A nanobody against an archaeal PRC-barrel domain-containing protein

The starting design was a nanobody (VHH) that set all three CDRs against a mostly loop-built surface of an archaeal PRC-barrel domain-containing protein. All structures and binding outcomes here were predicted by computer, not measured.

Target: MDKEQVRMAIFGREILGNVVVDRTGAVMGSLIDLSFDLNTGLISELLVEVEAGLDPSALPFEHAGRSVKIPGTAVARIAENIHLNV

Starting design: QVQLVESGGGLVQAGGSLRLSCAASRRLSDFAGMAWFRQAPGKEREFVAKIFIVNDKTTYGDSVKGRFTISRDKGKNTVYLQMDSLKPEDTAVYYCAADLSLAGTGSPESYDYWGQGTQVTVSS

In silico complex, binder last:
């Protein structure tokens, strides 16, 4: 079925668990949670469980265990996957 | 095509300093990271330093930590390696490399582009 309407917004729960990919399409992991700036309401960070086989400490983002915090500013677009601009 | 060209190698006395440059034919923002590796004769290629383009976060190999600094200028397609307190053990060919994906393993095989190398020789 052809896409006839572009969605302008999405609820956060609809994208939890979605795959996060870098600019090349390589899988980084899956979205666990979102954080928001309490002053602006903008997405501050994505909490991402890093893909098996990747070392969270080797990525340029702050990590805790298997999870990393990716700045919201690194998101290029949200579709079936969450695409990073990096 | 991506070209990486190292410069700044040479002969230096132990305790001295040297600054390497790596000029890329494309904007650095096209890469996930830029790194320096080195290889002494008969040895495997050794990780030296990496800078991630997204936020300029840097990482270093244990043998050079505290002595070497990787950096870049904003708006230039050039990455630098400042090498201080040089030792004879730092003698090697130094290679610039770039990767496209954050999802690499950090080993040489995960880097997409390589320069030709520049020789650094540290005399006692």
């Amino acid at each position: 079925m052809d896409k006839e309407q572009v969605r302008m917004a999405i609820f956060g729960r609809e994208i939890l668990g979605n795959v996060v990919v870098d600019r090349t399409g390589a899988v980084m992991g899956s979205l666990i949670d979102l954080s928001f700036d309490l002053n602006t309401g903008l997405i501050s960070e994505l909490l991402v469980e890093v893909e098996a086989g990747l070392d969270p400490s080797a990525l340029p983002f702050e990590h805790a265990g298997r999870s990393v915090k990716i700045p919201g500013t690194a998101v290029a677009r949200i579709a079936e996957n969450i695409h990073l601009n990096v | 095509q991506v070209q990486l060209v190292e410069s700044g190698g040479g002969l230096v006395q132990a305790g001295g300093s040297l600054r390497l440059s790596c000029a890329a034919s494309r904007r650095l923002s096209d890469f996930a990271g830029m790194a320096w590796f080195r290889q002494a004769p008969g040895k495997e290629r050794e990780f030296v330093a990496k800078i991630f383009i997204v936020n300029d976060k840097t990482t270093y190999g244990d043998s050079v930590k505290g002595r070497f600094t990787i950096s870049r200028d904003k708006g230039k397609n050039t990455v630098y390696l400042q090498m201080d307190s040089l030792k004879p053990e730092d003698t090697a060919v130094y290679y610039c490399a770039a990767d496209l994906s954050l999802a690499g393993t950090g080993s040489p095989e995960s880097y997409d582009y390589w320069g030709q190398g520049t020789q650094v020789t540290v005399s006692s």

Numbering is sequential along each chain, not an antibody scheme. In CDR1, S29 and D30 made backbone hydrogen bonds to target R23. In CDR2, F52, V54 and K57 surrounded target P60, whose backbone hydrogen-bonded with N55. In CDR3, S101 and the L102 backbone hydrogen-bonded to target D22. The L102 side chain lay among target M28, P60, F61 and V86, and A103 rested on target L54. Each design was made from the best so far, called the baseline.

Design 1. L100F+G104S ranked lower than the starting baseline. Both positions remained peripheral, 100 grazing target T24 and 104 grazing target L54. Binder F52 gained contact with target L59, so the contacts did not explain the decline.

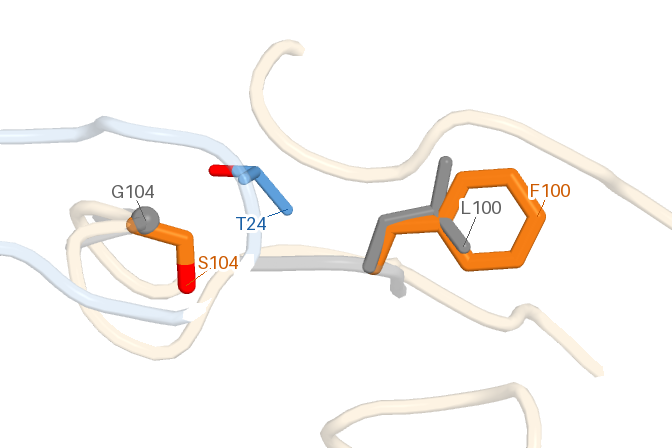
L100F+G104S near target T24, with old side chains gray, new ones orange and target residues blue. The close-ups each come from a single predicted structure, whose polar contacts are dashed; the text goes by what most predictions agree on, which may be fewer bonds.

Design 2. With F52R+A103V, predicted affinity fell. R52 kept contact with target P60 and hydrogen-bonded to the target A58 backbone, while V103 added target M28. Trading an aromatic ring beside proline for a flexible, charged side chain may have cost more than these contacts returned.

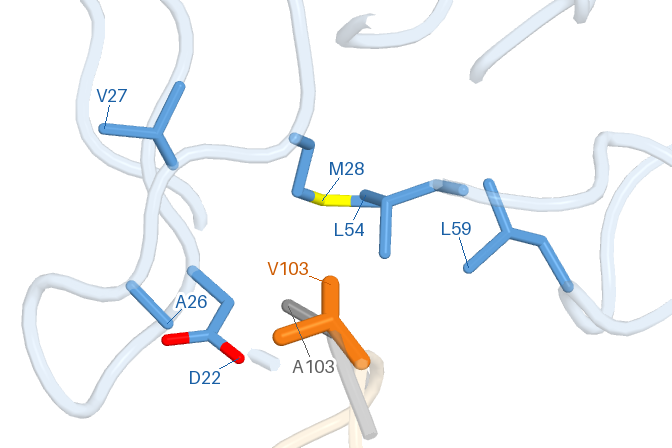
A103V with target A26, M28 and L54.

Design 3. F31Y+A103S came out behind in the prediction. Position 31 still only brushed target R23, but binder D30 lost its backbone hydrogen bond there. S103 stayed against target L54, where a hydroxyl may have been a poor match for leucine.

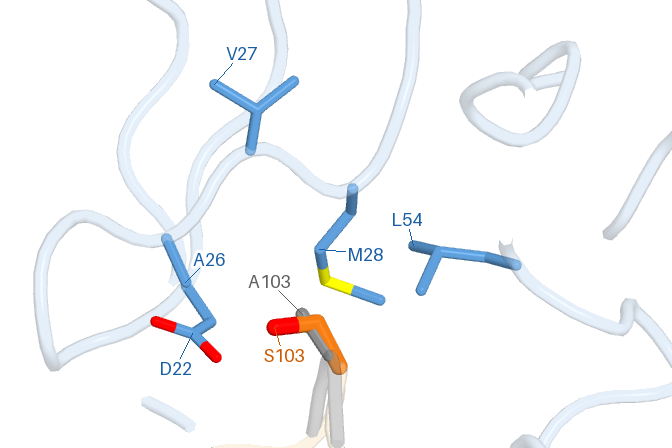
A103S with target A26, M28 and L54.

Design 4. F31T+G104Y ranked worse. Y104 packed against target L54, which glycine had hardly reached, and binder F52 added target L59. T31 stayed marginal, and the bond from binder D30 to target R23 disappeared again, possibly offsetting the new packing.

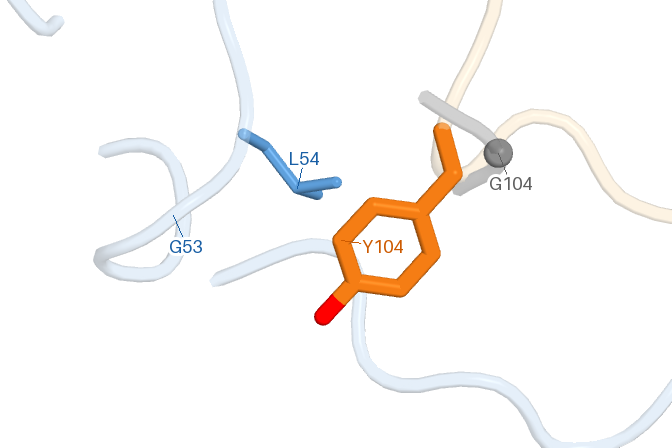
G104Y beside target G53 and L54.

Design 5. S29R+L102F lowered predicted affinity. Both positions kept their backbone hydrogen bonds, though binder D30 lost its own. F102 exchanged target F61 for L59, suggesting that a rigid ring sat differently in the hydrophobic patch, but neither mutation was tested alone.

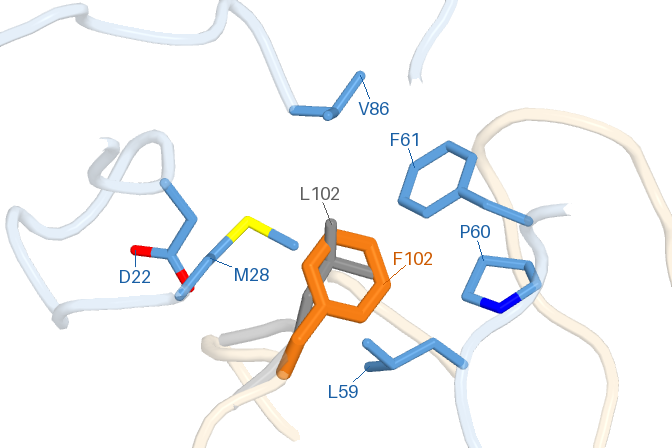
L102F among target M28, L59, P60, F61 and V86.

Design 6. F31L+L100F ranked below the baseline. Like their predecessors, L31 and F100 only skimmed target R23 and T24, respectively. No contact change accounted for the result.

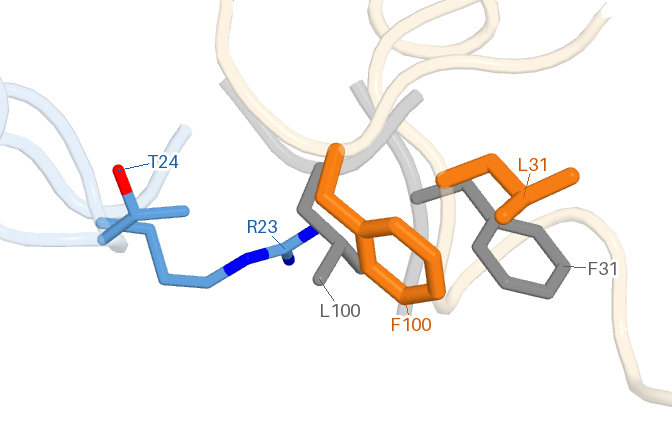
F31L+L100F near target R23 and T24.

Design 7. N55Y+L100N also ranked lower. Y55 leaned on target F61 but gave up the hydrogen bond to the target P60 backbone, and N100 remained peripheral. Binder V54 lost target P60, while F52 gained target A58 and L59 and A103 gained target A26. The extra packing perhaps could not replace a well-placed polar contact.

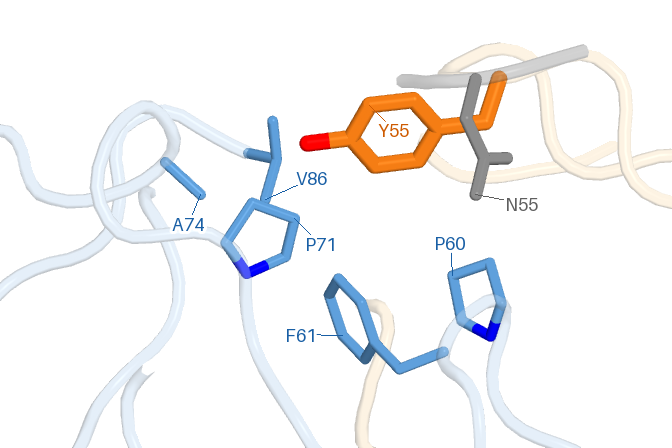
N55Y near target P60, F61 and V86.

Design 8. A103V+Y111F ranked higher and became the baseline. The larger, branched V103 reached target M28 as well as L54, while position 111 had no lasting target contact before or after. Better hydrophobic packing was a plausible cause, although F111 could have acted indirectly. The result also pointed to F52R as the likely liability in design 2.

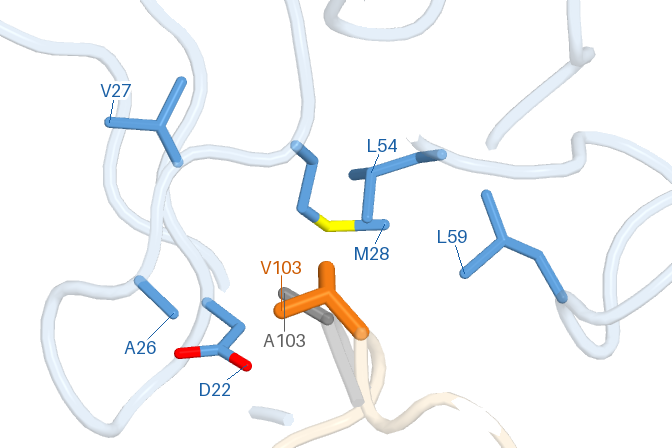
A103V with target M28, L54 and L59.

Design 9. Predicted affinity rose with D99R+G106N, and both mutations were carried forward. Neither position engaged the target steadily in either form, yet binder F52 gained target L59 and V103 gained target A26. The pair may have adjusted the shape of CDR3.

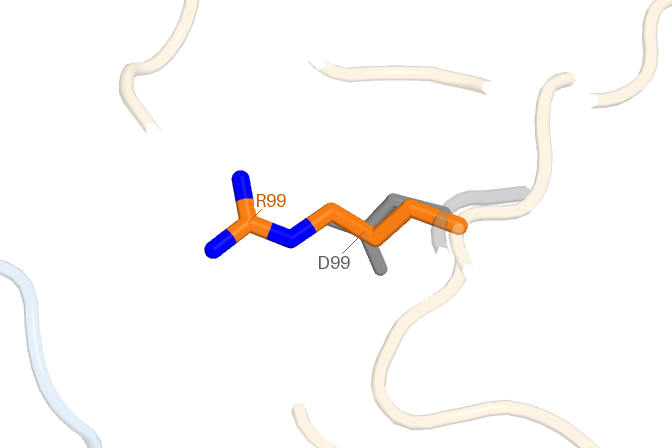
D99R, with no target residue close enough to draw.

Design 10. D30N+L102S ranked far worse. Both backbone hydrogen bonds survived, but S102 lost all of leucine's packing against target D22, M28, P60, F61 and V86. A small polar side chain probably left this largely hydrophobic patch uncovered. A new hydrogen bond from binder K57 to the backbone of target S57 did not compensate.

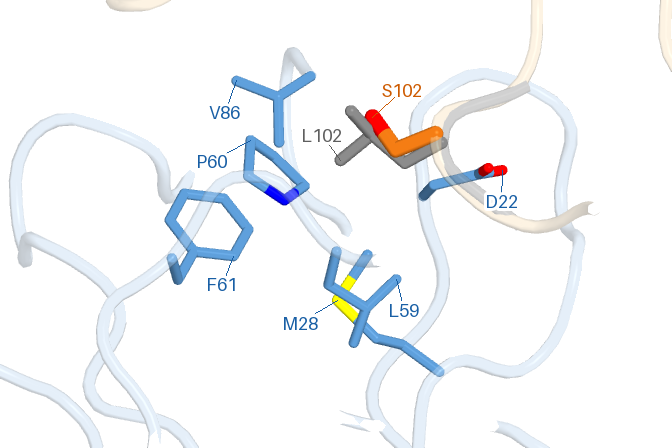
L102S among target D22, M28, P60, F61 and V86.

Design 11. G33A+L102M came out ahead in the prediction and became the baseline. M102 kept all of leucine's partners, position 33 stayed off the interface, and binder V54 lost target P60. The contacts left the gain unexplained; flexible methionine may have fitted more closely, or alanine may have steadied CDR1.

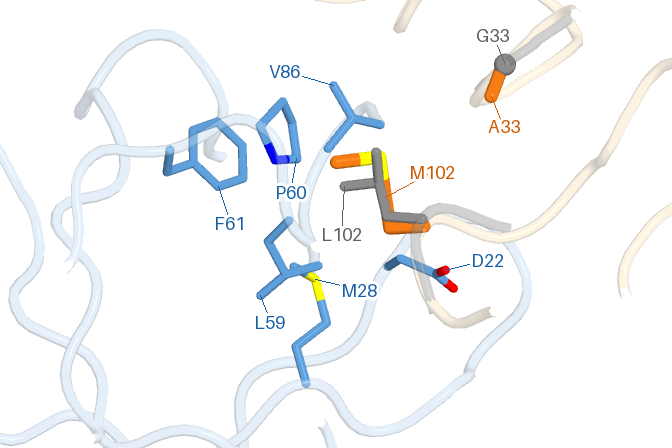
G33A+L102M with target M28, P60, F61 and V86.

Design 12. Predicted affinity fell sharply with K50M+F52A. A52 still touched target P60 but no longer L59, and M50 lost lysine's faint contact with target A58. Removing the ring likely thinned the packing on this loop, though M50 could have contributed.

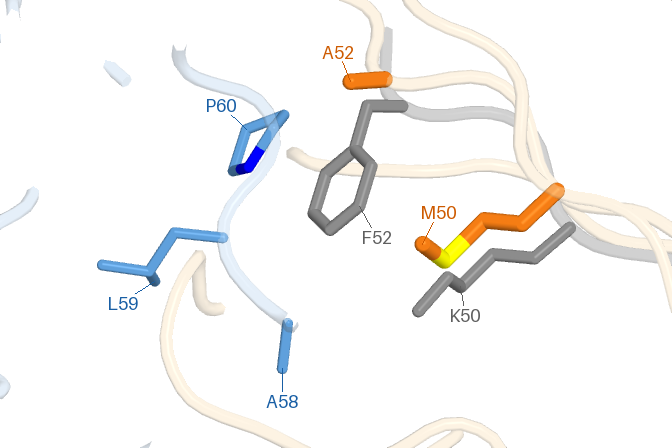
K50M+F52A beside target A58, L59 and P60.

Design 13. K57F+S101F ranked far lower. In the baseline, K57 lay against target P60 and S101 hydrogen-bonded to target D22. The mutant could not be placed reliably, so its contacts were unknown, but phenylalanine has no hydroxyl to offer that aspartate.

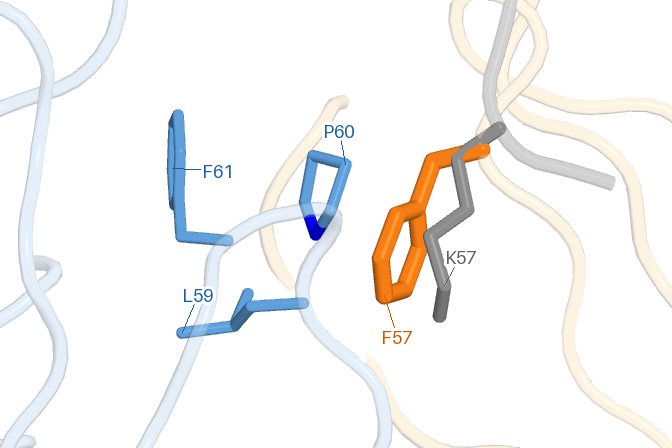
K57F near target L59, P60 and F61.

Design 14. S101W+M102N came out far behind in the prediction, with no dependable binding geometry. The mutations removed both the hydroxyl serving target D22 and the nonpolar side chain covering target M28, P60, F61 and V86. Either loss might have been enough.

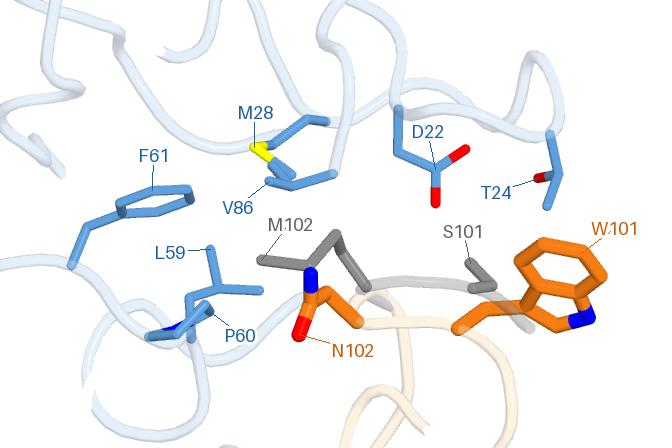
S101W+M102N with target D22, M28, P60 and F61.

Design 15. N55I+L100H brought a large fall in predicted affinity. I55 touched target P60 and F61 but lacked asparagine's hydrogen bond, and H100 stayed marginal. Binder D30 lost its bond to target R23, and M102 lost target M28. As in design 7, packing seemed a poor substitute for the N55 amide, though both designs also changed L100.

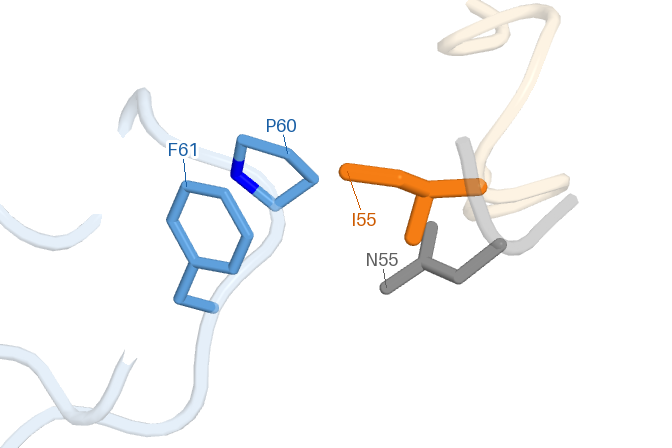
N55I beside target P60 and F61.

Design 16. S29Y+F52V ranked far worse, and its placement was too uncertain to read contacts. S29 had bonded to target R23 through backbone, which tyrosine could in principle preserve. Loss of the F52 ring from target L59 and P60 was therefore the likelier cause, though unproven.

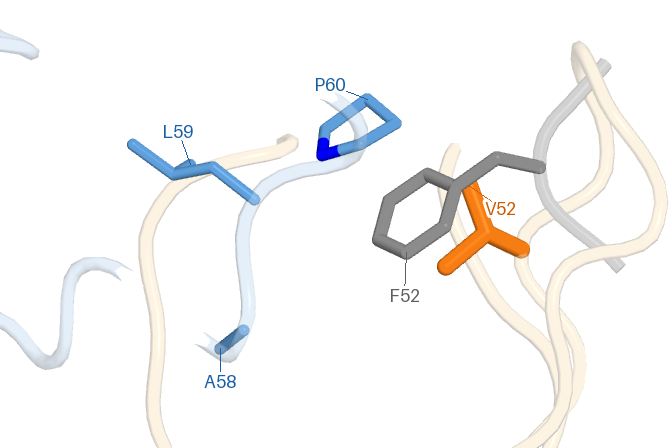
F52V near target A58, L59 and P60.

Design 17. F52Y+G104R ranked far below the baseline. Y52 kept target P60 and hydrogen-bonded to the target A58 backbone but lost L59. R104 found no steady partner, and binder V103 shifted from target A26 to M28. The hydroxyl may have displaced the ring, or replacing glycine may have strained CDR3.

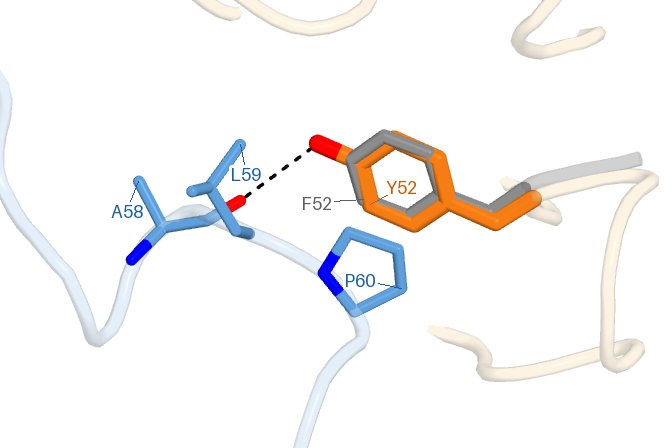
F52Y beside target A58, L59 and P60.

Design 11 was the best overall, carrying G33A+D99R+L102M+A103V+G106N+Y111F. It ranked far better than the start, and its interface was predicted with confidence.

Final design: QVQLVESGGGLVQAGGSLRLSCAASRRLSDFAAMAWFRQAPGKEREFVAKIFIVNDKTTYGDSVKGRFTISRDKGKNTVYLQMDSLKPEDTAVYYCAARLSMVGTNSPESFDYWGQGTQVTVSS

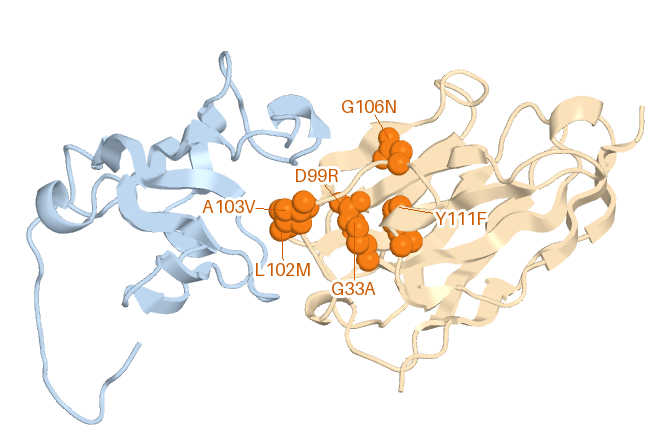
The final complex, with the target pale blue, the binder pale orange and mutated side chains as orange spheres.

Against this target, the predictions favored hydrophobic packing flanked by hydrogen bonds. Binder position 102 suited methionine or leucine, covering target M28, P60, F61 and V86, and 103 suited valine against target A26 and L54. Phenylalanine was preferred at 52, on target L59 and P60, with binder V54 and K57 packing nearby. The favored polar contacts were N55 to the target P60 backbone, a small hydroxyl-bearing S101 to target D22, and the backbone bonds from S29 and D30 to target R23. Binder A33, R99, N106 and F111 accompanied gains without steady target contact.

Because mutations came in pairs, individual effects remain inferences. The predictions disfavored designs with polar or aromatic residues at 102, bulky rings at 101, replacements for F52, or packing in place of the N55 hydrogen bond. No design that altered the peripheral binder positions 31, 100 or 104 ranked higher.